# Substitutions in a minibinder against a Rhodococcus ANTAR domain protein

The starting design is a 63-residue minibinder that the modelling cannot place on its target with any confidence. That target is an ANTAR domain-containing protein from Rhodococcus, possibly just one domain of it. All structures and binding outcomes here come from computation, and none from measurement.

Target sequence: MARIRRRRAAQGDRHAAVPLRWDRQTLGCVDLHAVTPRPWCPGDLTAAAVLARVVAGHLATDATLRKRQQLTEQLENALASRVVIEQAKGIIAAEGAITVDEAFDRLRRHARRHRPSVHEVAGAVVDGHLHMTPAPPGQAPR

Starting binder: MEEITVPPIGSTEEERKKYIEVLKKAGELGSSDAKLVELALAIFSRYSKKSKETITIKIKIKN

Modelled complex:
Amino acid sequence: MARIRRRRAAQGDRHAAVPLRWDRQTLGCVDLHAVTPRPWCPGDLTAAAVLARVVAGHLATDATLRKRQQLTEQLENALASRVVIEQAKGIIAAEGAITVDEAFDRLRRHARRHRPSVHEVAGAVVDGHLHMTPAPPGQAPR
Amino acid sequence: MEEITVPPIGSTEEERKKYIEVLKKAGELGSSDAKLVELALAIFSRYSKKSKETITIKIKIKN
Repeated sequence: MARIRRRRAAQGDRHAAVPLRWDRQTLGCVDLHAVTPRPWCPGDLTAAAVLARVVAGHLATDATLRKRQQLTEQLENALASRVVIEQAKGIIAAEGAITVDEAFDRLRRHARRHRPSVHEVAGAVVDGHLHMTPAPPGQAPR
Repeated sequence: MEEITVPPIGSTEEERKKYIEVLKKAGELGSSDAKLVELALAIFSRYSKKSKETITIKIKIKN
């Protein structure tokens, strides 16, 4: 910090910045700081531009890959959750001799009452850890 | 914001190789890209040595 800040005096070519750009976006920058004030030579600026272009390319590629992986994971999770819920509805309907719609209502009611997600309740039903039976005659569902 | 500090341009060839490794970790560099970065840093270092001046490079990456 001190060495870089020490050269904030109003000297001409102490600092230079080359943006890290990709597809008209700024991803950051490459800052050059001379220990003593001096003109930047063409070789310095050319080397800085090459460095910035390579770094920007790698950053842009890495960000795109991560975004695609994240979206893929989100889609896979959503599909898996839907499959588990449909399986639970089928099990509850078969065990209770009720319609799938009624089974789903029970699944949602249980989740609301006990505060796990619908997915978690469905998972417990599919795993055999939770059974839902019709309410006994003469009792209203809660 | 992430920030990578490169040692002064007048650094030795061993220190320049260390910076290439840092750039590889920040993003996956292909072998041709790594050679271009190494060449650029070497050219930078040569000019700095001739002028008896050192240049500090910071790579600042937006989040």

Each step modifies the parent, meaning the best design so far, and is compared with it. Substitutions are always in the binder.

## 1. p.Leu29Met and p.Thr56Gln

With p.Leu29Met and p.Thr56Gln together, predicted affinity is higher, and this variant becomes the parent. The binder now has a defined pose. Gln56, in its second strand, forms a backbone-to-backbone hydrogen bond with target His33 and rests against target Val35. Met29, in a loop, has no consistent contact with the target. Position 56 is the tempting explanation, but neither substitution is tested alone.

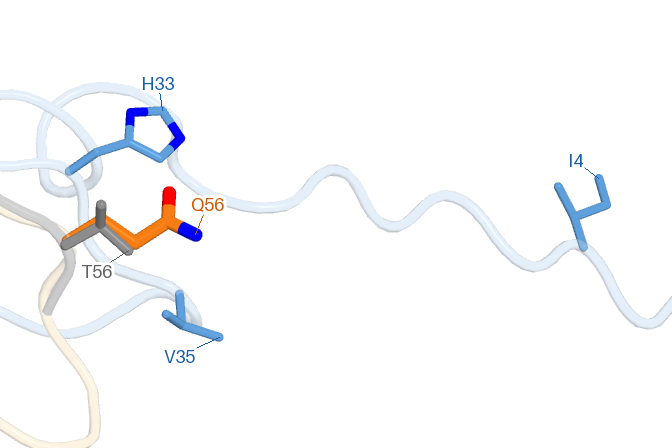
Close-up of p.Thr56Gln with target Ile4, His33 and Val35, showing the old side chain in gray, the new one in orange and target residues in blue. Each close-up shows one of several predicted models, with close polar atoms joined by dashes; the text counts only contacts that most of the models share.

## 2. p.Gln56Arg and p.Ile59Gln

Predicted affinity is much lower with p.Gln56Arg and p.Ile59Gln, so the parent stays. The variant no longer docks convincingly. In the parent, Gln56 meets target His33 and Val35, while Ile59, on the same strand, lies against target Val55. A polar glutamine may suit that hydrophobic contact poorly, though the arginine could also be responsible.

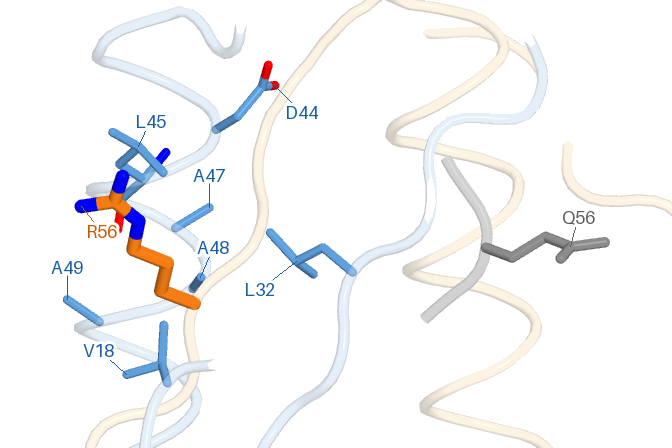
The p.Gln56Arg site, with the variant laid onto the parent's pose and target residues including Leu32, Asp44, Leu45 and Ala48.

## 3. p.Ser11Pro and p.Leu39Met

Combining p.Ser11Pro with p.Leu39Met gives a far lower predicted affinity, and both are dropped. No reliable placement survives. Binder Ser11 is a loop residue without a lasting target contact, whereas Leu39, in helix 2, leans on target Val54. The more flexible methionine might fit less snugly, or proline might distort the loop; this pair cannot tell us which.

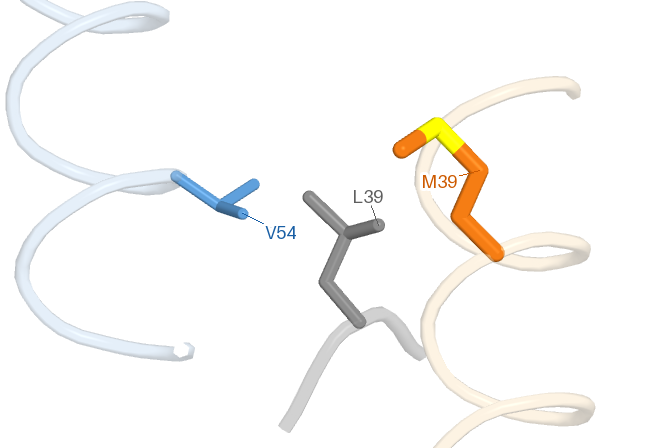
The p.Leu39Met site beside target Val54, with the variant laid onto the parent's pose.

## 4. p.Lys52Leu

The substitution p.Lys52Leu makes predicted affinity higher and is carried forward. Neither lysine nor leucine at this helix 3 position holds a contact with the target, but the neighbours change. Binder Ser48 now nestles against target Gly43 and Asp44, and binder Ser51 gains a hydrogen bond to target Arg38, while Gln56 loses its contact with target Val35. Leucine may help indirectly by settling this stretch of the binder.

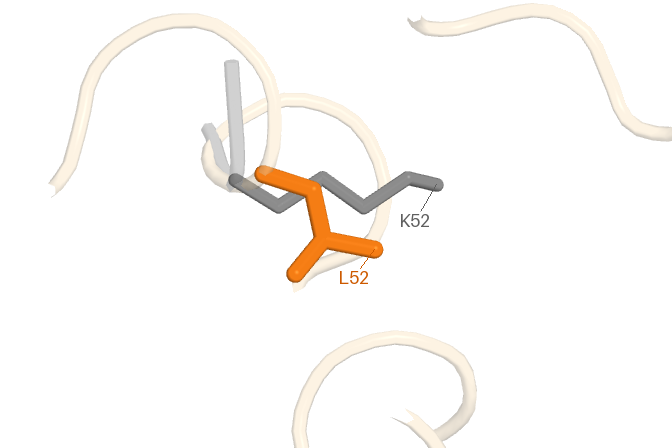
The p.Lys52Leu site, with no target residue close enough to draw.

## 5. p.Ser48Gly

For p.Ser48Gly, predicted affinity is lower, and the parent is kept. In the loop after helix 2, binder Ser48 sits against target Gly43 and Asp44 and hydrogen-bonds to the latter. Glycine only grazes these residues and target Ala47, and binder Tyr47 loses contact with target Val50. Losing the hydroxyl, a good partner for aspartate, is a plausible cause.

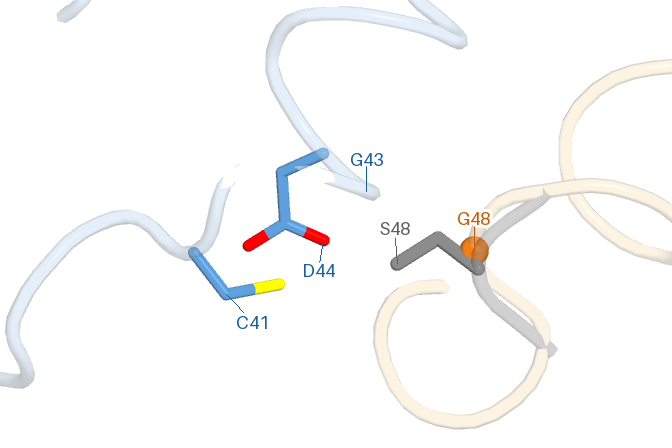
The p.Ser48Gly site with target Cys41, Gly43 and Asp44.

## 6. p.Val22Lys

Predicted affinity is higher with p.Val22Lys, which joins the parent. Position 22 is in binder helix 1, and neither side chain engages the target consistently. Lysine generally suits helices better than valine, so an effect on the binder's own fold is possible, but the contacts do not explain the gain.

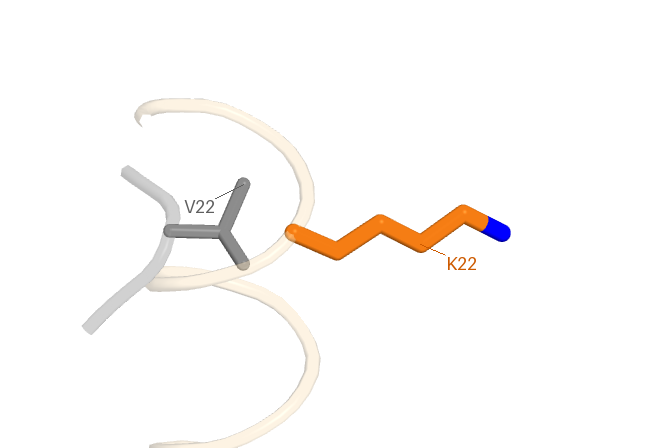
The p.Val22Lys site, with the previous binder laid onto the new pose and no target residue near enough to draw.

## 7. p.Leu36Ile and p.Ile43Thr

Together, p.Leu36Ile and p.Ile43Thr leave predicted affinity about the same, so the parent stands. Both are in helix 2. Ile36 meets target Val55 and His58, as leucine does. Thr43 keeps isoleucine's contacts with target Ala47, Val50 and Leu51 but no longer reaches Val54. Threonine is smaller and more polar, yet it shares isoleucine's branch at the beta carbon, which may preserve the fit.

Elsewhere, binder Ser32 gains a hydrogen bond to target His58, while binder Phe44 and Ile59 lose their contacts with target Ala48 and Val55, respectively.

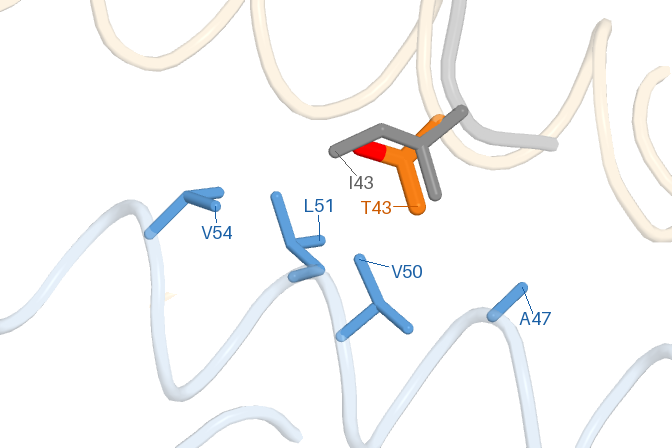
The p.Ile43Thr site with target Ala47, Val50, Leu51 and Val54.

## 8. p.Leu36Ile

On its own, p.Leu36Ile leaves predicted affinity essentially unchanged and is not adopted. Target Val55 and His58 appear to accept either hydrophobic isomer. Again binder Ser32 bonds to target His58, and binder Ile59 leaves target Val55. Comparison with step 7 suggests that threonine at position 43 costs little, at least alongside Ile36.

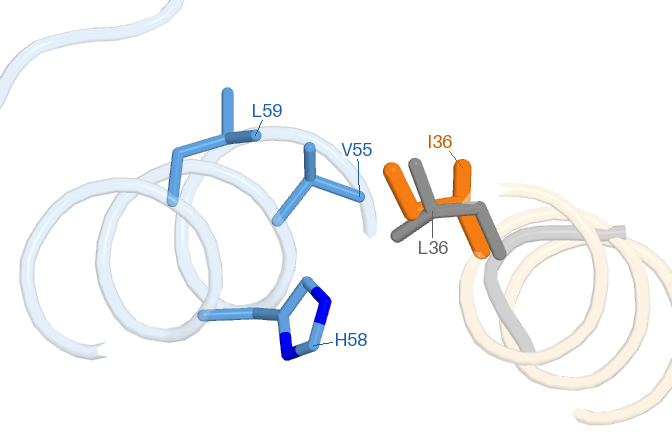
The p.Leu36Ile site with target Val55, His58 and Leu59.

## 9. p.Leu36Pro

With p.Leu36Pro, predicted affinity is far lower, and leucine is retained. The parent's side chain covers target Val55 and His58, but the proline variant cannot be placed reliably at all. Proline lacks the backbone NH used in helical hydrogen bonding, so it probably disturbs helix 2 in a way that isoleucine does not.

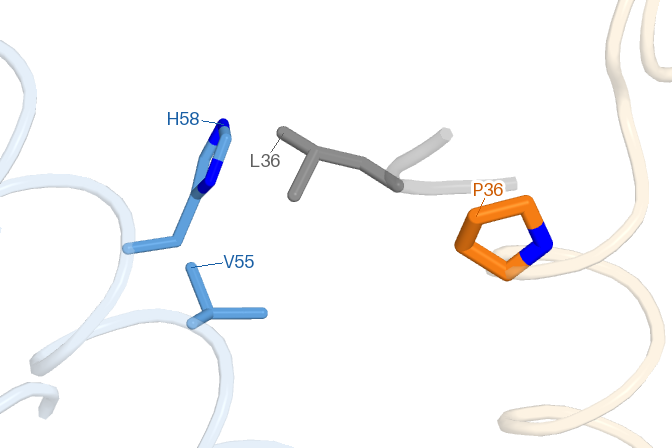
The p.Leu36Pro site with target Val55 and His58, the variant laid onto the parent's pose.

## 10. p.Ser48Ala

Introducing p.Ser48Ala results in a much lower predicted affinity, so serine stays. Like glycine, alanine cannot hydrogen-bond to target Asp44 through its side chain, and it only brushes target Gly43, Asp44 and Ala47. Both replacements point to the hydroxyl as important. The contacts leave open why alanine costs more.

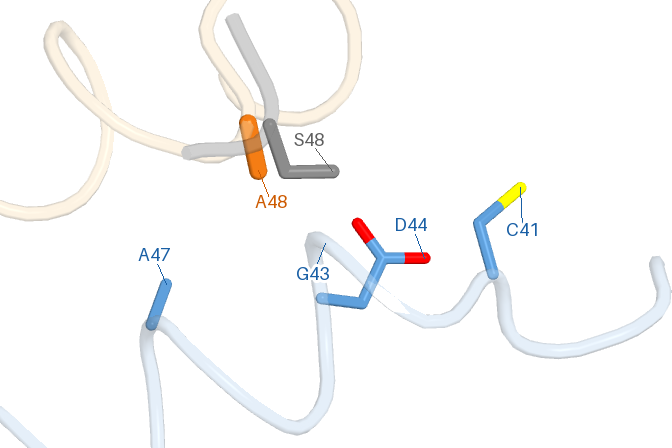
The p.Ser48Ala site with target Cys41, Gly43, Asp44 and Ala47.

## 11. p.Ile9Val

Predicted affinity is lower for p.Ile9Val, and the substitution is discarded. Neither residue in this binder loop stays in touch with the target, and binder Leu39 actually gains a contact with target Leu51. The interface offers no clear explanation for the decline.

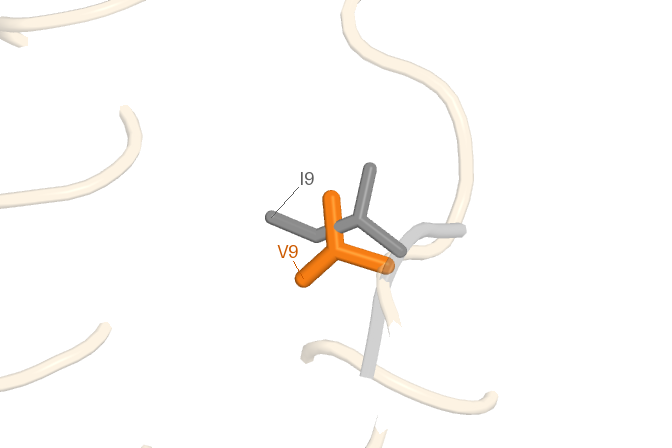
The p.Ile9Val site, with no target residue within drawing range.

## 12. p.Phe44Val

The p.Phe44Val variant has a far lower predicted affinity and does not replace the parent. From helix 2, the phenylalanine ring spans Leu32 on a target strand and Ala47 and Ala48 on a target helix. Valine makes only a glancing contact with Ala47. Those small alanines leave room for a bulky partner, and valine is probably too short to fill it.

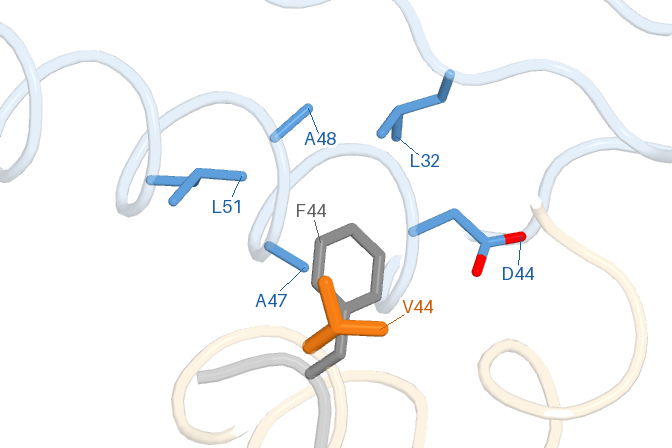
The p.Phe44Val site with target Leu32, Asp44, Ala47, Ala48 and Leu51.

## 13. p.Thr54Asn

With p.Thr54Asn, predicted affinity is much lower, and the parent remains. Binder Thr54, in helix 3, has a backbone hydrogen bond with target Val35 and also bonds to target Arg38. Asparagine keeps the backbone link but bonds to target Thr36 in place of Arg38, and binder Ser48 loses contact with target Gly43. Polarity alone seems insufficient; the position of the polar group probably matters.

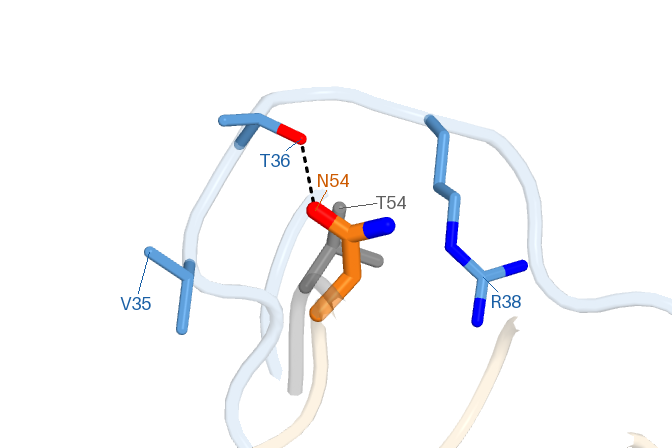
The p.Thr54Asn site with target Val35, Thr36 and Arg38.

## 14. p.Gln56Ser

After p.Gln56Ser, predicted affinity is lower, so glutamine is kept. Both residues make the same backbone hydrogen bond from binder strand 2 to target His33. That bond does not distinguish them, and the reason for the loss is unclear.

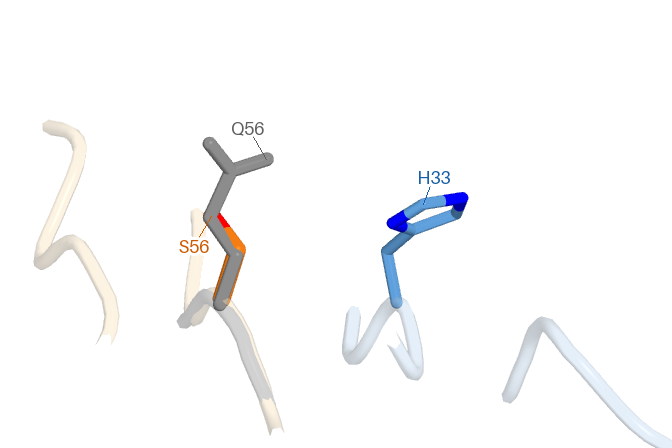
The p.Gln56Ser site with target His33.

## 15. p.Lys62Ile

Predicted affinity comes out lower with p.Lys62Ile, which is set aside. In the binder's terminal loop, both residues form a backbone hydrogen bond with target Leu27 and lie against target Leu27 and Gly28. Added hydrophobicity brings no benefit here, but the unchanged contacts do not reveal why lysine is preferred.

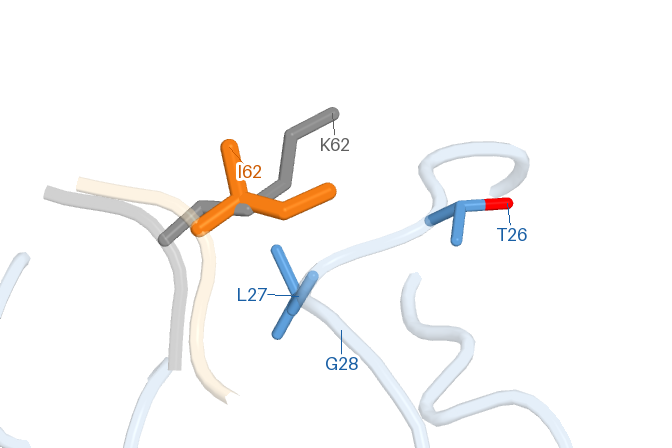
The p.Lys62Ile site with target Thr26, Leu27 and Gly28.

## 16. p.Ile43Leu

For p.Ile43Leu, predicted affinity is far lower, and isoleucine stays. Leucine keeps target Val50 and Leu51 but loses Ala47 and Val54. Its neighbours shift too: binder Leu36 leaves target Val55, binder Tyr47 trades target Val50 for Gly43, and binder Ser51 loses its bond to target Arg38. New contacts from binder Leu39 and Ile59 to target Leu51 do not compensate.

Threonine also loses Val54 in step 7, at little apparent cost, but it retains Ala47. This suggests that a beta-branched shape matters more here than hydrophobicity alone.

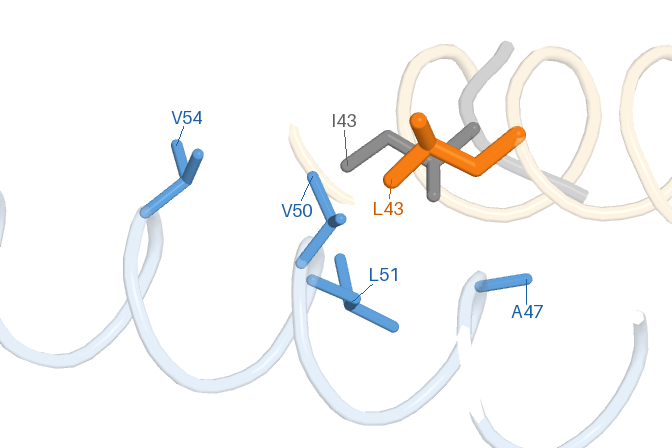
The p.Ile43Leu site with target Ala47, Val50, Leu51 and Val54.

## 17. p.Thr54Leu

Predicted affinity is much lower with p.Thr54Leu, leaving the parent in place. The backbone bond to target Val35 persists, but leucine has no hydroxyl to offer target Arg38, and binder Ser51 loses its bond to that arginine too. Asparagine and leucine both forfeit position 54's link to Arg38, making it a likely reason that threonine is favored.

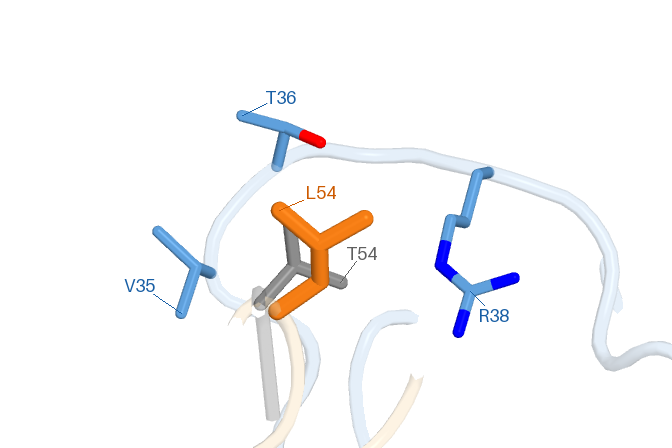
The p.Thr54Leu site with target Val35, Thr36 and Arg38.

## What this target wants from a binder

The best design is the one from step 6, carrying p.Val22Lys, p.Leu29Met, p.Lys52Leu and p.Thr56Gln. Its interface is modelled with confidence, and its predicted affinity is far higher than that of the starting design.

Final binder: MEEITVPPIGSTEEERKKYIEKLKKAGEMGSSDAKLVELALAIFSRYSKKSLETIQIKIKIKN

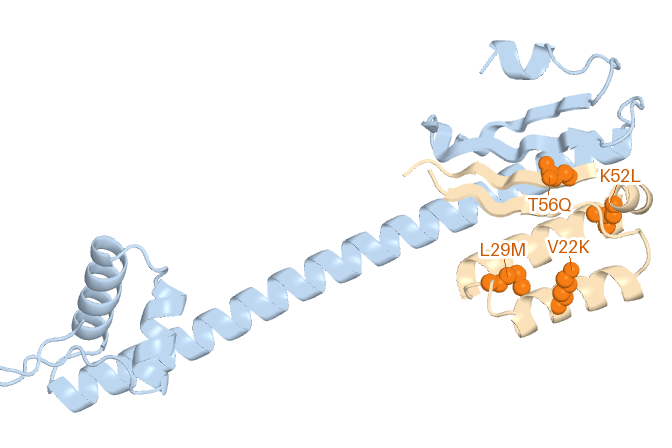
The whole final complex, with the target in pale blue, the binder in pale orange and side chains that differ from the start as orange spheres.

The predictions favor a largely hydrophobic face on binder helix 2, made of Leu36, Leu39, Ala40, Ile43, Phe44 and Tyr47, laid along the target helix from Thr46 to His58. Position 36 accepts leucine or isoleucine, position 43 appears to need a beta-branched residue, and position 44 does much better with a large aromatic ring than with valine.

Just beyond that helix, they favor small hydroxyl side chains: binder Ser48 for target Asp44, Thr54 for target Arg38 and, though it is never varied, Ser51 for both.

The modelled binder then pairs with the target's strands, with backbone bonds from binder positions 54, 56, 58, 60 and 62 to target Val35, His33, Asp31, Cys29 and Leu27, respectively. Between these, binder Ile55, Ile57, Ile59 and Ile61 meet target Trp40, Leu32, Val55 and Leu59, and binder Lys60 adds a salt bridge to target Asp31. Glutamine is preferred to serine at 56, and lysine to isoleucine at 62.

The predictions argue against proline at 36, leucine at 43, a much smaller side chain at 44, and removing the hydroxyl at 48 or 54. They also favor Ile9, Lys22 and Leu52, so positions without direct target contacts should not be assumed free to change.